# Redesigning a nanobody against a cohesin domain-containing protein

Our target is a cohesin domain-containing protein from Candidatus Nomurabacteria.

Target sequence: MIFLKLIIVLTYSMNNHFTKIKQIRYKALAFGVLTVFLLGFTPAYASTFKVSQENLVVKKGDVIKLVVSVDSRNNKNYTFKSSIKFPADLVSVHSWQWNDSWMPIVVAGYDSIDNVNGSIVRTGGYPGGIISQKEFGVITFIAKKDGKGVITLNGGDSFILNADGEDTLIK

Starting nanobody, numbered sequentially rather than by an antibody scheme: EVQLVESGGGLVQTGDSLRLSCAASGSIPSDSTAAWFRQAPGKQRELVARVLPDGSTSYADFAKVRFTISRDTAKQTVYLQMSSLRPEDTAVYYCAVPVGLRFYWGQGTQVTVSS

Folding the sequences together gives this model.
């Protein structure tokens, strides 16, 4: 909603130079073709978390480092909660390491490691905001046995918030 | 509503020490992270030090030996003890604290280190 309001305001301010543009409605801007038409705009898409690998193939005793990153995709985001599921019968989380200038939020519900049920939750702020890609942190797993497993983001328990507290995370 | 006020900056000579303070107008939970950042003219704001709710600390490489972050929970104040100051430490120093899921900055305090 905010991006549609921004686009509408910018197209209105350019009206005197681009009378054809004033007839462009918000749904026309969703086609992507019209973004070339509005050269001064940088579109924002839903923000994402990424992991460096989603599929694990391990031997007992392996140490696996999983890099978690954010991509704000031109949203200006300040608060990031990553909830990640892992196969607890295959690996355990040994540690988490914050990267760069992150500000951890360590309160109940926003910071946990559950090696019984296979979940790790980390929440952090980035003062000044992030509009692009940034490394969030690194999970260190230790393999409990040989096998294969999958790492997944729990999107229902994750969020990425802008300055207004709106969740920009892809659902 | 939380306001952060940094203080303790000033003009000092190379080799001097300064202690910066960050006071909050309101409660800062003992389980919040606090940090000091700095910004020199024409440069990006950079982390100096942070203290986590469990009391653990981390520092930028330039600060590891010379600076110490600490917290007095009774006074709701975060400190940065700076020793052996150098001209390259000249910057505006800011504190940052999360309250809930939002982060707050102070207005900053100027530190100027002369030769």
């Amino acid at each position: 909603m905010i991006f549609l309001k921004l686009i509408i305001v910018l197209t209105y301010s350019m009206n005197n130079h681009f009378t054809k543009i004033k007839q462009i409605r918000y749904k026309a801007l969703a086609f992507g073709v019209l973004t070339v038409f509005l050269l001064g705009f940088t579109p924002a898409y839903a923000s994402t978390f990424k992991v460096s690998q989603e599929n694990l193939v391990v031997k007992k005793g392996d140490v696996i480092k999983l890099v978690v990153s954010v991509d704000s995709r031109n949203n200006k985001n300040y608060t990031f909660k990553s909830s990640i599921k892992f196969p607890a019968d295959l690996v355990s989380v040994h540690s988490w390491q914050w990267n760069d200038s992150w500000m951890p939020i360590v309160v109940a519900g926003y910071d946990s490691i559950d090696n019984v049920n296979g979940s790790i939750v980390r929440t952090g702020g980035y003062p000044g905001g992030i509009i692009s890609q940034k490394e969030f942190g690194v999970i260190t797993f230790i393999a409990k046995k040989d096998g294969k497993g999958v790492i997944t983001l729990n999107g229902g328990d994750s969020f990425i918030l802008n300055a207004d507290g709106e969740d920009t995370l892809i659902k | 509503e939380v306001q952060l006020v940094e203080s303790g900056g000033g003009l000092v000579q190379t080799g001097d020490s300064l202690r910066l303070s960050c006071a909050a107008s309101g409660s800062i939970p003992s389980d919040s992270t606090a940090a000091w950042f700095r910004q020199a003219p024409g440069k990006q704001r950079e982390l100096v030090a942070r203290v986590l709710p469990d009391g653990s600390t981390s520092y930028a490489d330039f600060a590891k030996v010379r600076f110490t972050i600490s917290r007095d929970t009774a006074k709701q104040t975060v400190y940065l003890q700076m020793s052996s100051l150098r001209p390259e430490d000249t910057a505006v120093y800011y504190c940052a604290v999360p309250v809930g899921l939002r982060f707050y900055w102070g207005q900053g305090t100027q530190v100027t280190v002369s030769s």

Nothing here has been measured: every structure and every change in binding is a computed prediction.

## 1. L101F

We begin in CDR3. The binder's Leu101 rests against the target's Ile105, Tyr110 and Phe159, and its backbone hydrogen-bonds to Thr79. With phenylalanine here, predicted affinity is lower. The mutant cannot be placed reliably on the target, perhaps because a rigid ring is too bulky for this hydrophobic patch. We keep leucine.

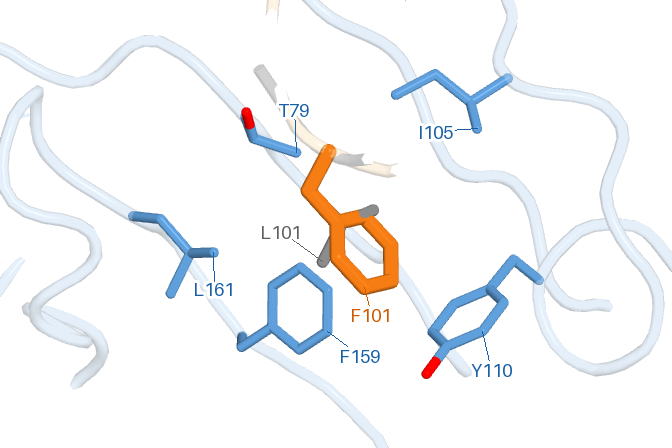
L101F beside target Thr79, Ile105, Tyr110 and Phe159, with the old side chain in gray, the new one in orange and target residues in blue. Here and below, any dashes link polar atoms that lie close in one sampled model; the discussion ignores those that don't recur across predictions.

## 2. S58H and P98A

The binder's Ser58, in CDR2, has no consistent partner, while Pro98, in CDR3, grazes the target's Met103 and Ile105. This double mutant is predicted to bind better, and it becomes the best design so far.

His58 has no regular partner either, and Ala98 brushes target Met103 and Pro104. Elsewhere, the binder's Asp31 now meets target Val107, and its Arg50 meets Pro104. Removing proline may let CDR3 settle differently, but we cannot credit either mutation alone.

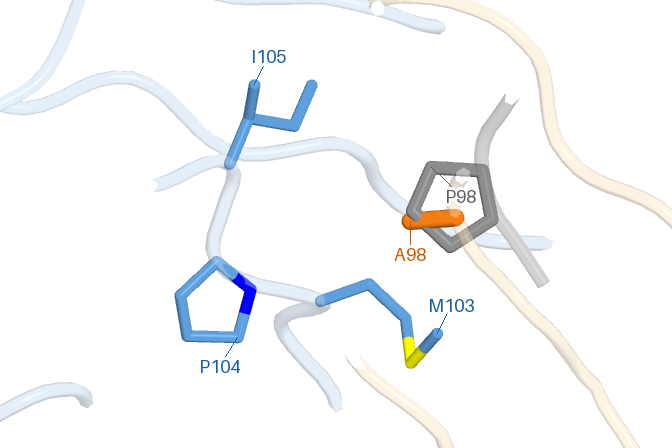
P98A with target Met103, Pro104 and Ile105.

## 3. R50K

In CDR2, the binder's Arg50 hydrogen-bonds to the backbone of target Trp102 and lies against Pro104. Lysine preserves the charge, yet predicted binding is reduced. Lys50 bonds to the backbones of target Asp100 and Trp102 but gives up Pro104, and other contacts shift. Arginine's broad, flat tip may fit this loop better, and we keep it.

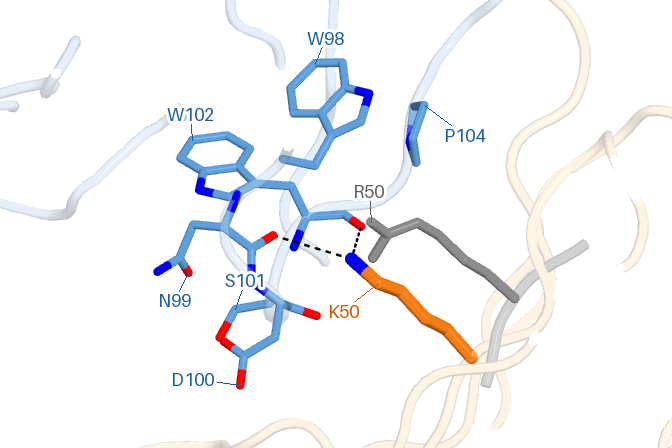
R50K with target Asp100, Trp102 and Pro104.

## 4. R102N

The binder's Arg102, in CDR3, has no lasting contact in the best design so far. Replacing it with asparagine leaves predicted binding essentially unchanged. Asn102 finds no partner either, so this side chain probably contributes little. The mutation is not carried forward.

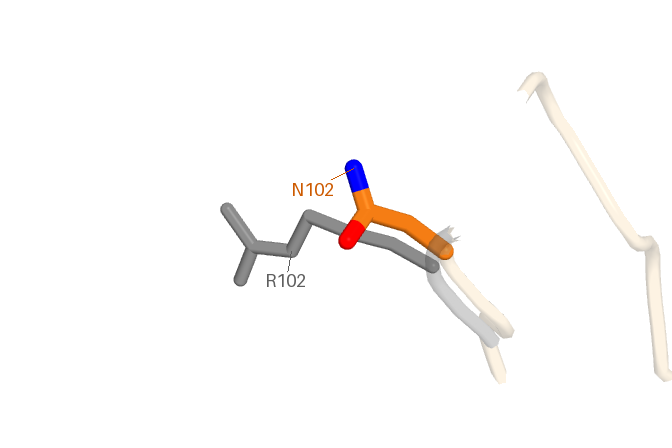
R102N, with no target residue near enough to be drawn.

## 5. G100K and L101V

Now we change two CDR3 neighbors. Gly100 skims the target's Ile105, and Leu101 sits against Thr79, Ile105, Tyr110 and Phe159. The mutant is a poorer predicted binder, and we set it aside.

Lys100 only brushes target Ile105 and Val107. Val101 makes a backbone hydrogen bond to Thr79 and still meets Tyr110, but loses Ile105 and Phe159. Valine may be too short for the patch, although the lysine could share the blame.

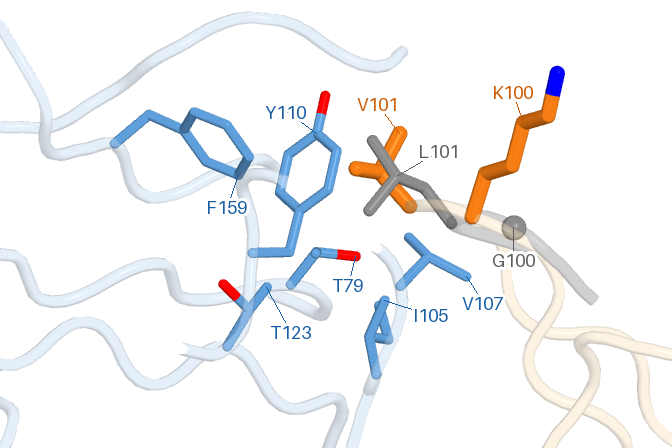
G100K and L101V with target Thr79, Ile105, Val107, Tyr110 and Phe159.

## 6. A34S

The binder's Ala34, in CDR1, does not regularly reach the target. With serine, predicted affinity is about the same. Ser34 just grazes target Met103, while the binder's Leu47 gains Asp100 and its Phe37 loses Ser101. The added hydroxyl seems to offer little, so alanine stays.

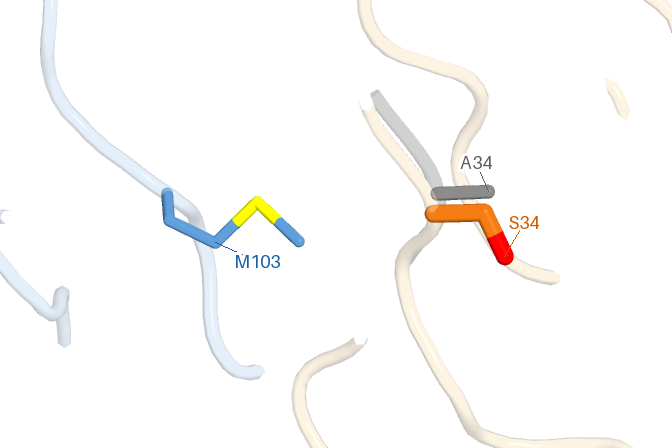
A34S with target Met103.

## 7. V97Y

Val97, in the binder's CDR3, makes glancing contact with target Met103. The tyrosine mutant is predicted to bind about as well. Its much larger side chain still only glances off Met103, which suggests that the extra bulk lies outside the interface. We retain valine.

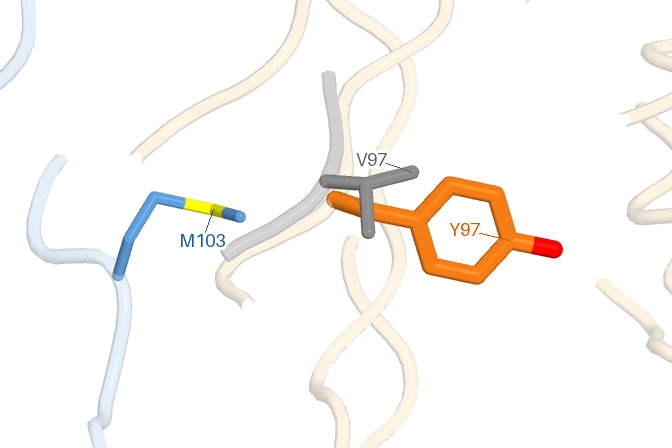
V97Y with target Met103.

## 8. T33F and R50T

The binder's Thr33, in CDR1, leans on target Met103 and hydrogen-bonds to the backbone of Pro104. Its Arg50 holds the same loop at Trp102 and Pro104. With both replaced, predicted affinity is far lower, and no dependable binding arrangement emerges. Phenylalanine lacks a hydroxyl and threonine lacks arginine's reach, so either could loosen the grip on this loop. We take neither.

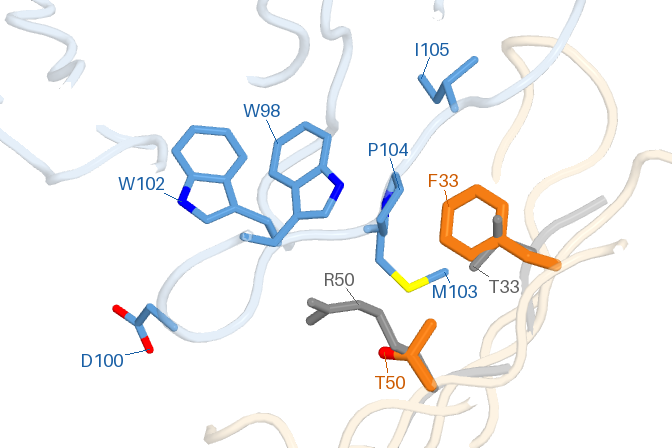
T33F and R50T, overlaid on the earlier design's pose, with target Trp102, Met103 and Pro104.

## 9. R50N

Next, asparagine alone replaces the binder's Arg50, the partner of target Trp102 and Pro104. This mutant is predicted to bind worse. Asn50 loses the hydrogen bond to Trp102 and scarcely reaches Pro104. An amide can donate hydrogen bonds, but this one is probably too short to do so here. Arginine remains.

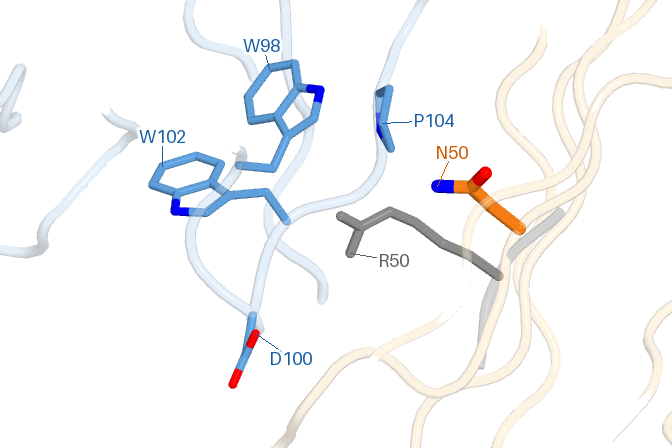
R50N with target Asp100, Trp102 and Pro104.

## 10. D31T

In CDR1, the binder's Asp31 lies against target Val107. Threonine makes no appreciable difference to predicted binding. It leaves Val107 and lightly touches Val106, so the original contact appears dispensable. We do not adopt it.

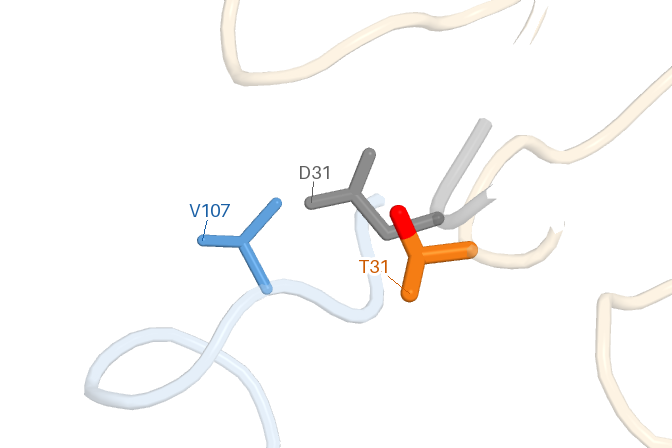
D31T with target Val107.

## 11. D31V

What about valine in place of that same Asp31, beside the target's Val107? Predicted affinity is level with the best design so far. Like threonine, Val31 merely brushes target Val106. A hydrophobic side chain apparently finds too little surface here to help, and aspartate stays.

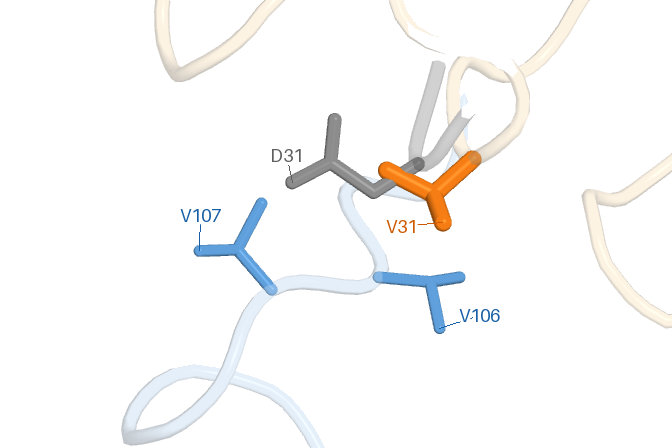
D31V with target Val106 and Val107.

## 12. R50G

Glycine removes the binder's Arg50 side chain, which contacts target Trp102 and Pro104. Predicted binding is sharply reduced, and the complex has no trustworthy modelled arrangement. Because this is a single mutation, it is good evidence that the side chain anchors the predicted interface. We discard the mutant.

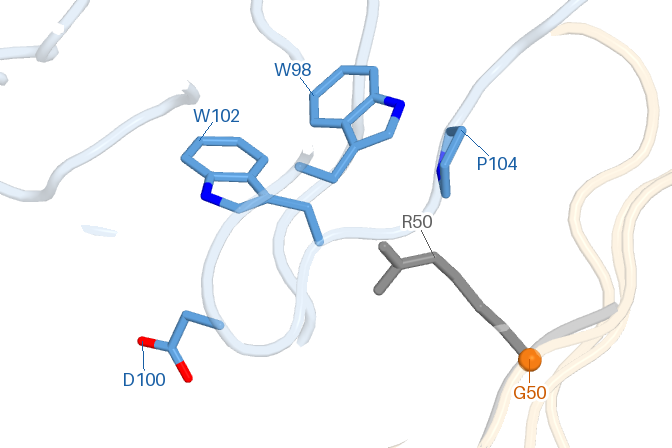
R50G, overlaid on the earlier design's pose, with target Asp100, Trp102 and Pro104.

## 13. R50E and F103Y

Here we reverse the charge of the binder's Arg50, next to target Trp102 and Pro104. We also add a hydroxyl to its Phe103, a CDR3 residue touching target Met103, Ile105 and Gly125. The result is a much poorer predicted binder whose placement is uncertain.

Glutamate cannot donate a hydrogen bond to a backbone carbonyl and may be repelled by the target's Asp100. That could explain the whole loss, so we learn little about tyrosine. Both mutations are dropped.

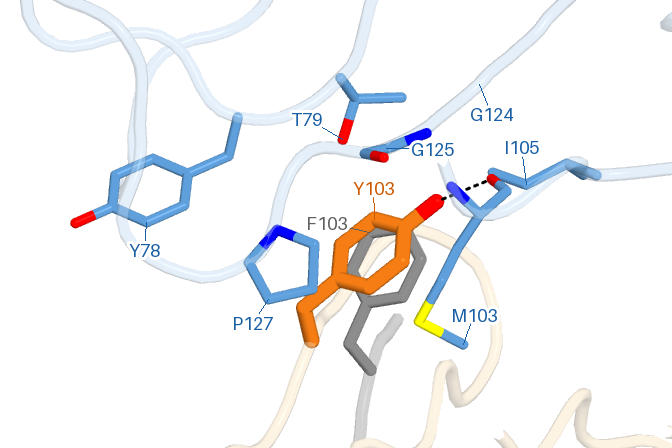
F103Y with target Tyr78, Met103, Ile105 and Gly125.

## 14. P53L and F103S

The binder's Pro53, in CDR2, contacts target Val106, and its Phe103 contacts Met103, Ile105 and Gly125. Predicted affinity is lower for this pair, and we keep neither mutation.

Leu53 still meets Val106. Ser103 trades phenylalanine's partners for target Pro127, and the binder's Leu101 loses Ile105. Serine may give up packing without gaining a hydrogen bond, though losing proline's rigidity could also matter.

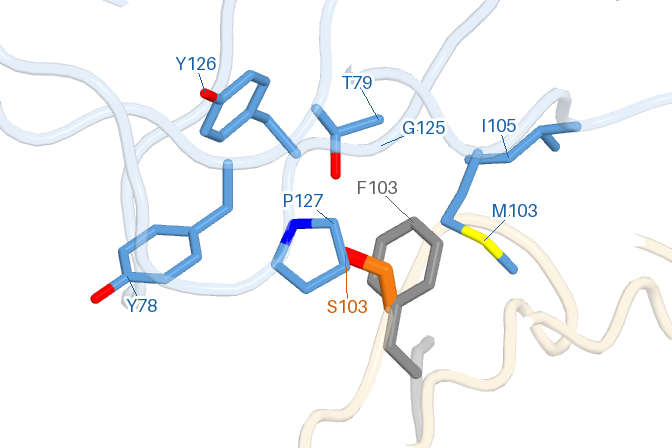
F103S with target Tyr78, Met103, Ile105, Gly125 and Pro127.

## 15. L52W and P53F

The binder's Leu52 and Pro53 both rest on target Val106. With two aromatic residues in their place, the mutant is predicted to bind far worse and cannot be positioned with confidence. The rings may crowd the target or distort CDR2, and we cannot separate their effects. The original pair stays.

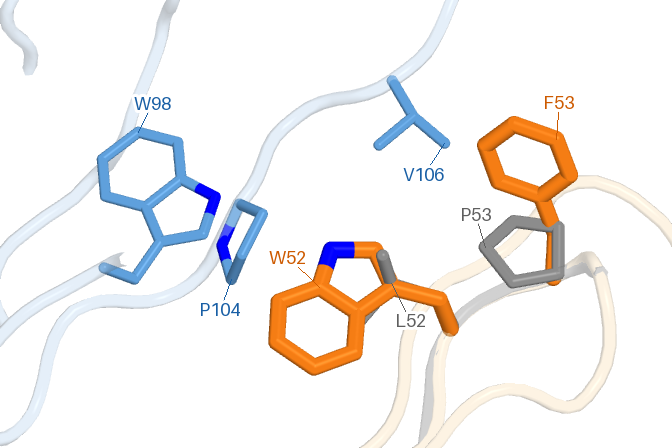
L52W and P53F, overlaid on the earlier design's pose, with target Trp98, Pro104 and Val106.

## 16. F103N

This time asparagine replaces the binder's Phe103, which lies against target Met103, Ile105 and Gly125. Predicted binding is greatly improved, and this mutant becomes the best design so far.

Asn103 keeps Gly125 and hydrogen-bonds to the backbone of target Tyr78. Elsewhere, the binder's Arg45 bonds to the backbone of target Pro127, His58 bonds to Asp100, and Leu47 touches Asp100. Some packing is lost, including binder Leu101 against target Ile105.

The amide probably has the right length to reach the backbone, which serine did not do, and the nanobody seems to reseat itself around that bond.

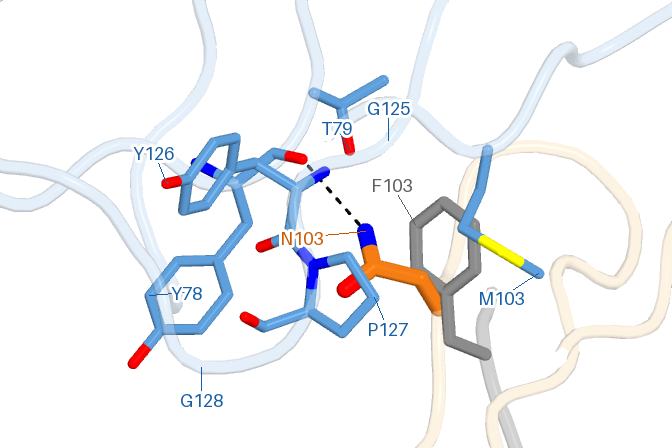
F103N with target Tyr78, Gly125, Tyr126 and Pro127.

## 17. A34S and V99H

In the best design so far, the binder's Ala34 grazes target Met103, and Val99, in CDR3, has no regular partner. With serine and histidine there, predicted binding is effectively unchanged. Ser34 makes the same light contact and His99 finds none, so both positions look peripheral. Neither mutation is kept.

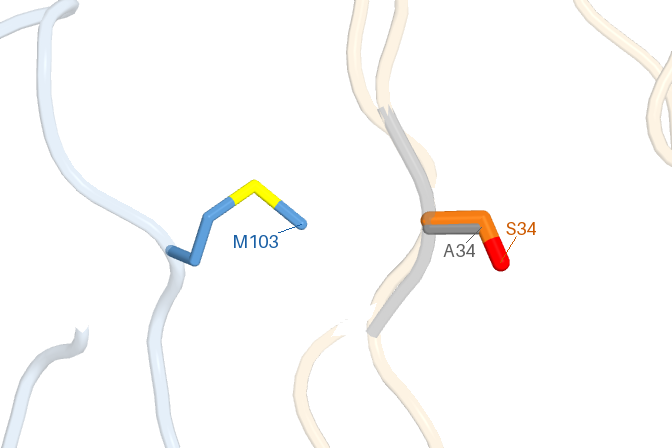
A34S with target Met103.

## What this target wants from a binder

The best design overall carries S58H, P98A and F103N. Its interface is modelled with confidence, and its predicted affinity is far higher than that of the starting nanobody.

Final sequence: EVQLVESGGGLVQTGDSLRLSCAASGSIPSDSTAAWFRQAPGKQRELVARVLPDGSTHYADFAKVRFTISRDTAKQTVYLQMSSLRPEDTAVYYCAVAVGLRNYWGQGTQVTVSS

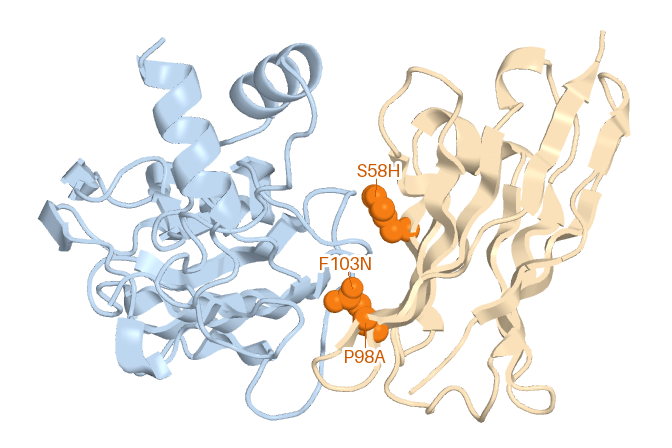
The final complex, with the target in pale blue, the binder in pale orange and side chains that differ from the start as orange spheres.

The predictions favor a firm hold on the target's loop from Asp100 to Pro104. Binder position 50 needs arginine, which bonds to the backbones of Asp100 and Trp102 and lies against Pro104. The binder's Thr33 bonds to Pro104's backbone, and His58 bonds to Asp100. Around target Met103 sit the binder's small Ala35, Ala96 and Ala98, together with Thr33 and Phe37.

They also favor a medium-sized aliphatic residue, leucine, at binder position 101, against target Thr79, Tyr110 and Phe159. At binder position 103 they prefer asparagine, whose compact amide can meet the backbone of target Tyr78. The binder's framework Arg45 and Trp105 complete the interface at target Pro127.

The changes to avoid are replacing the binder's Arg50, even with lysine, putting phenylalanine at 101, and placing large rings at both 52 and 53. The substitutions tried at binder positions 31, 34, 97, 99 and 102 are tolerated but bring no predicted gain.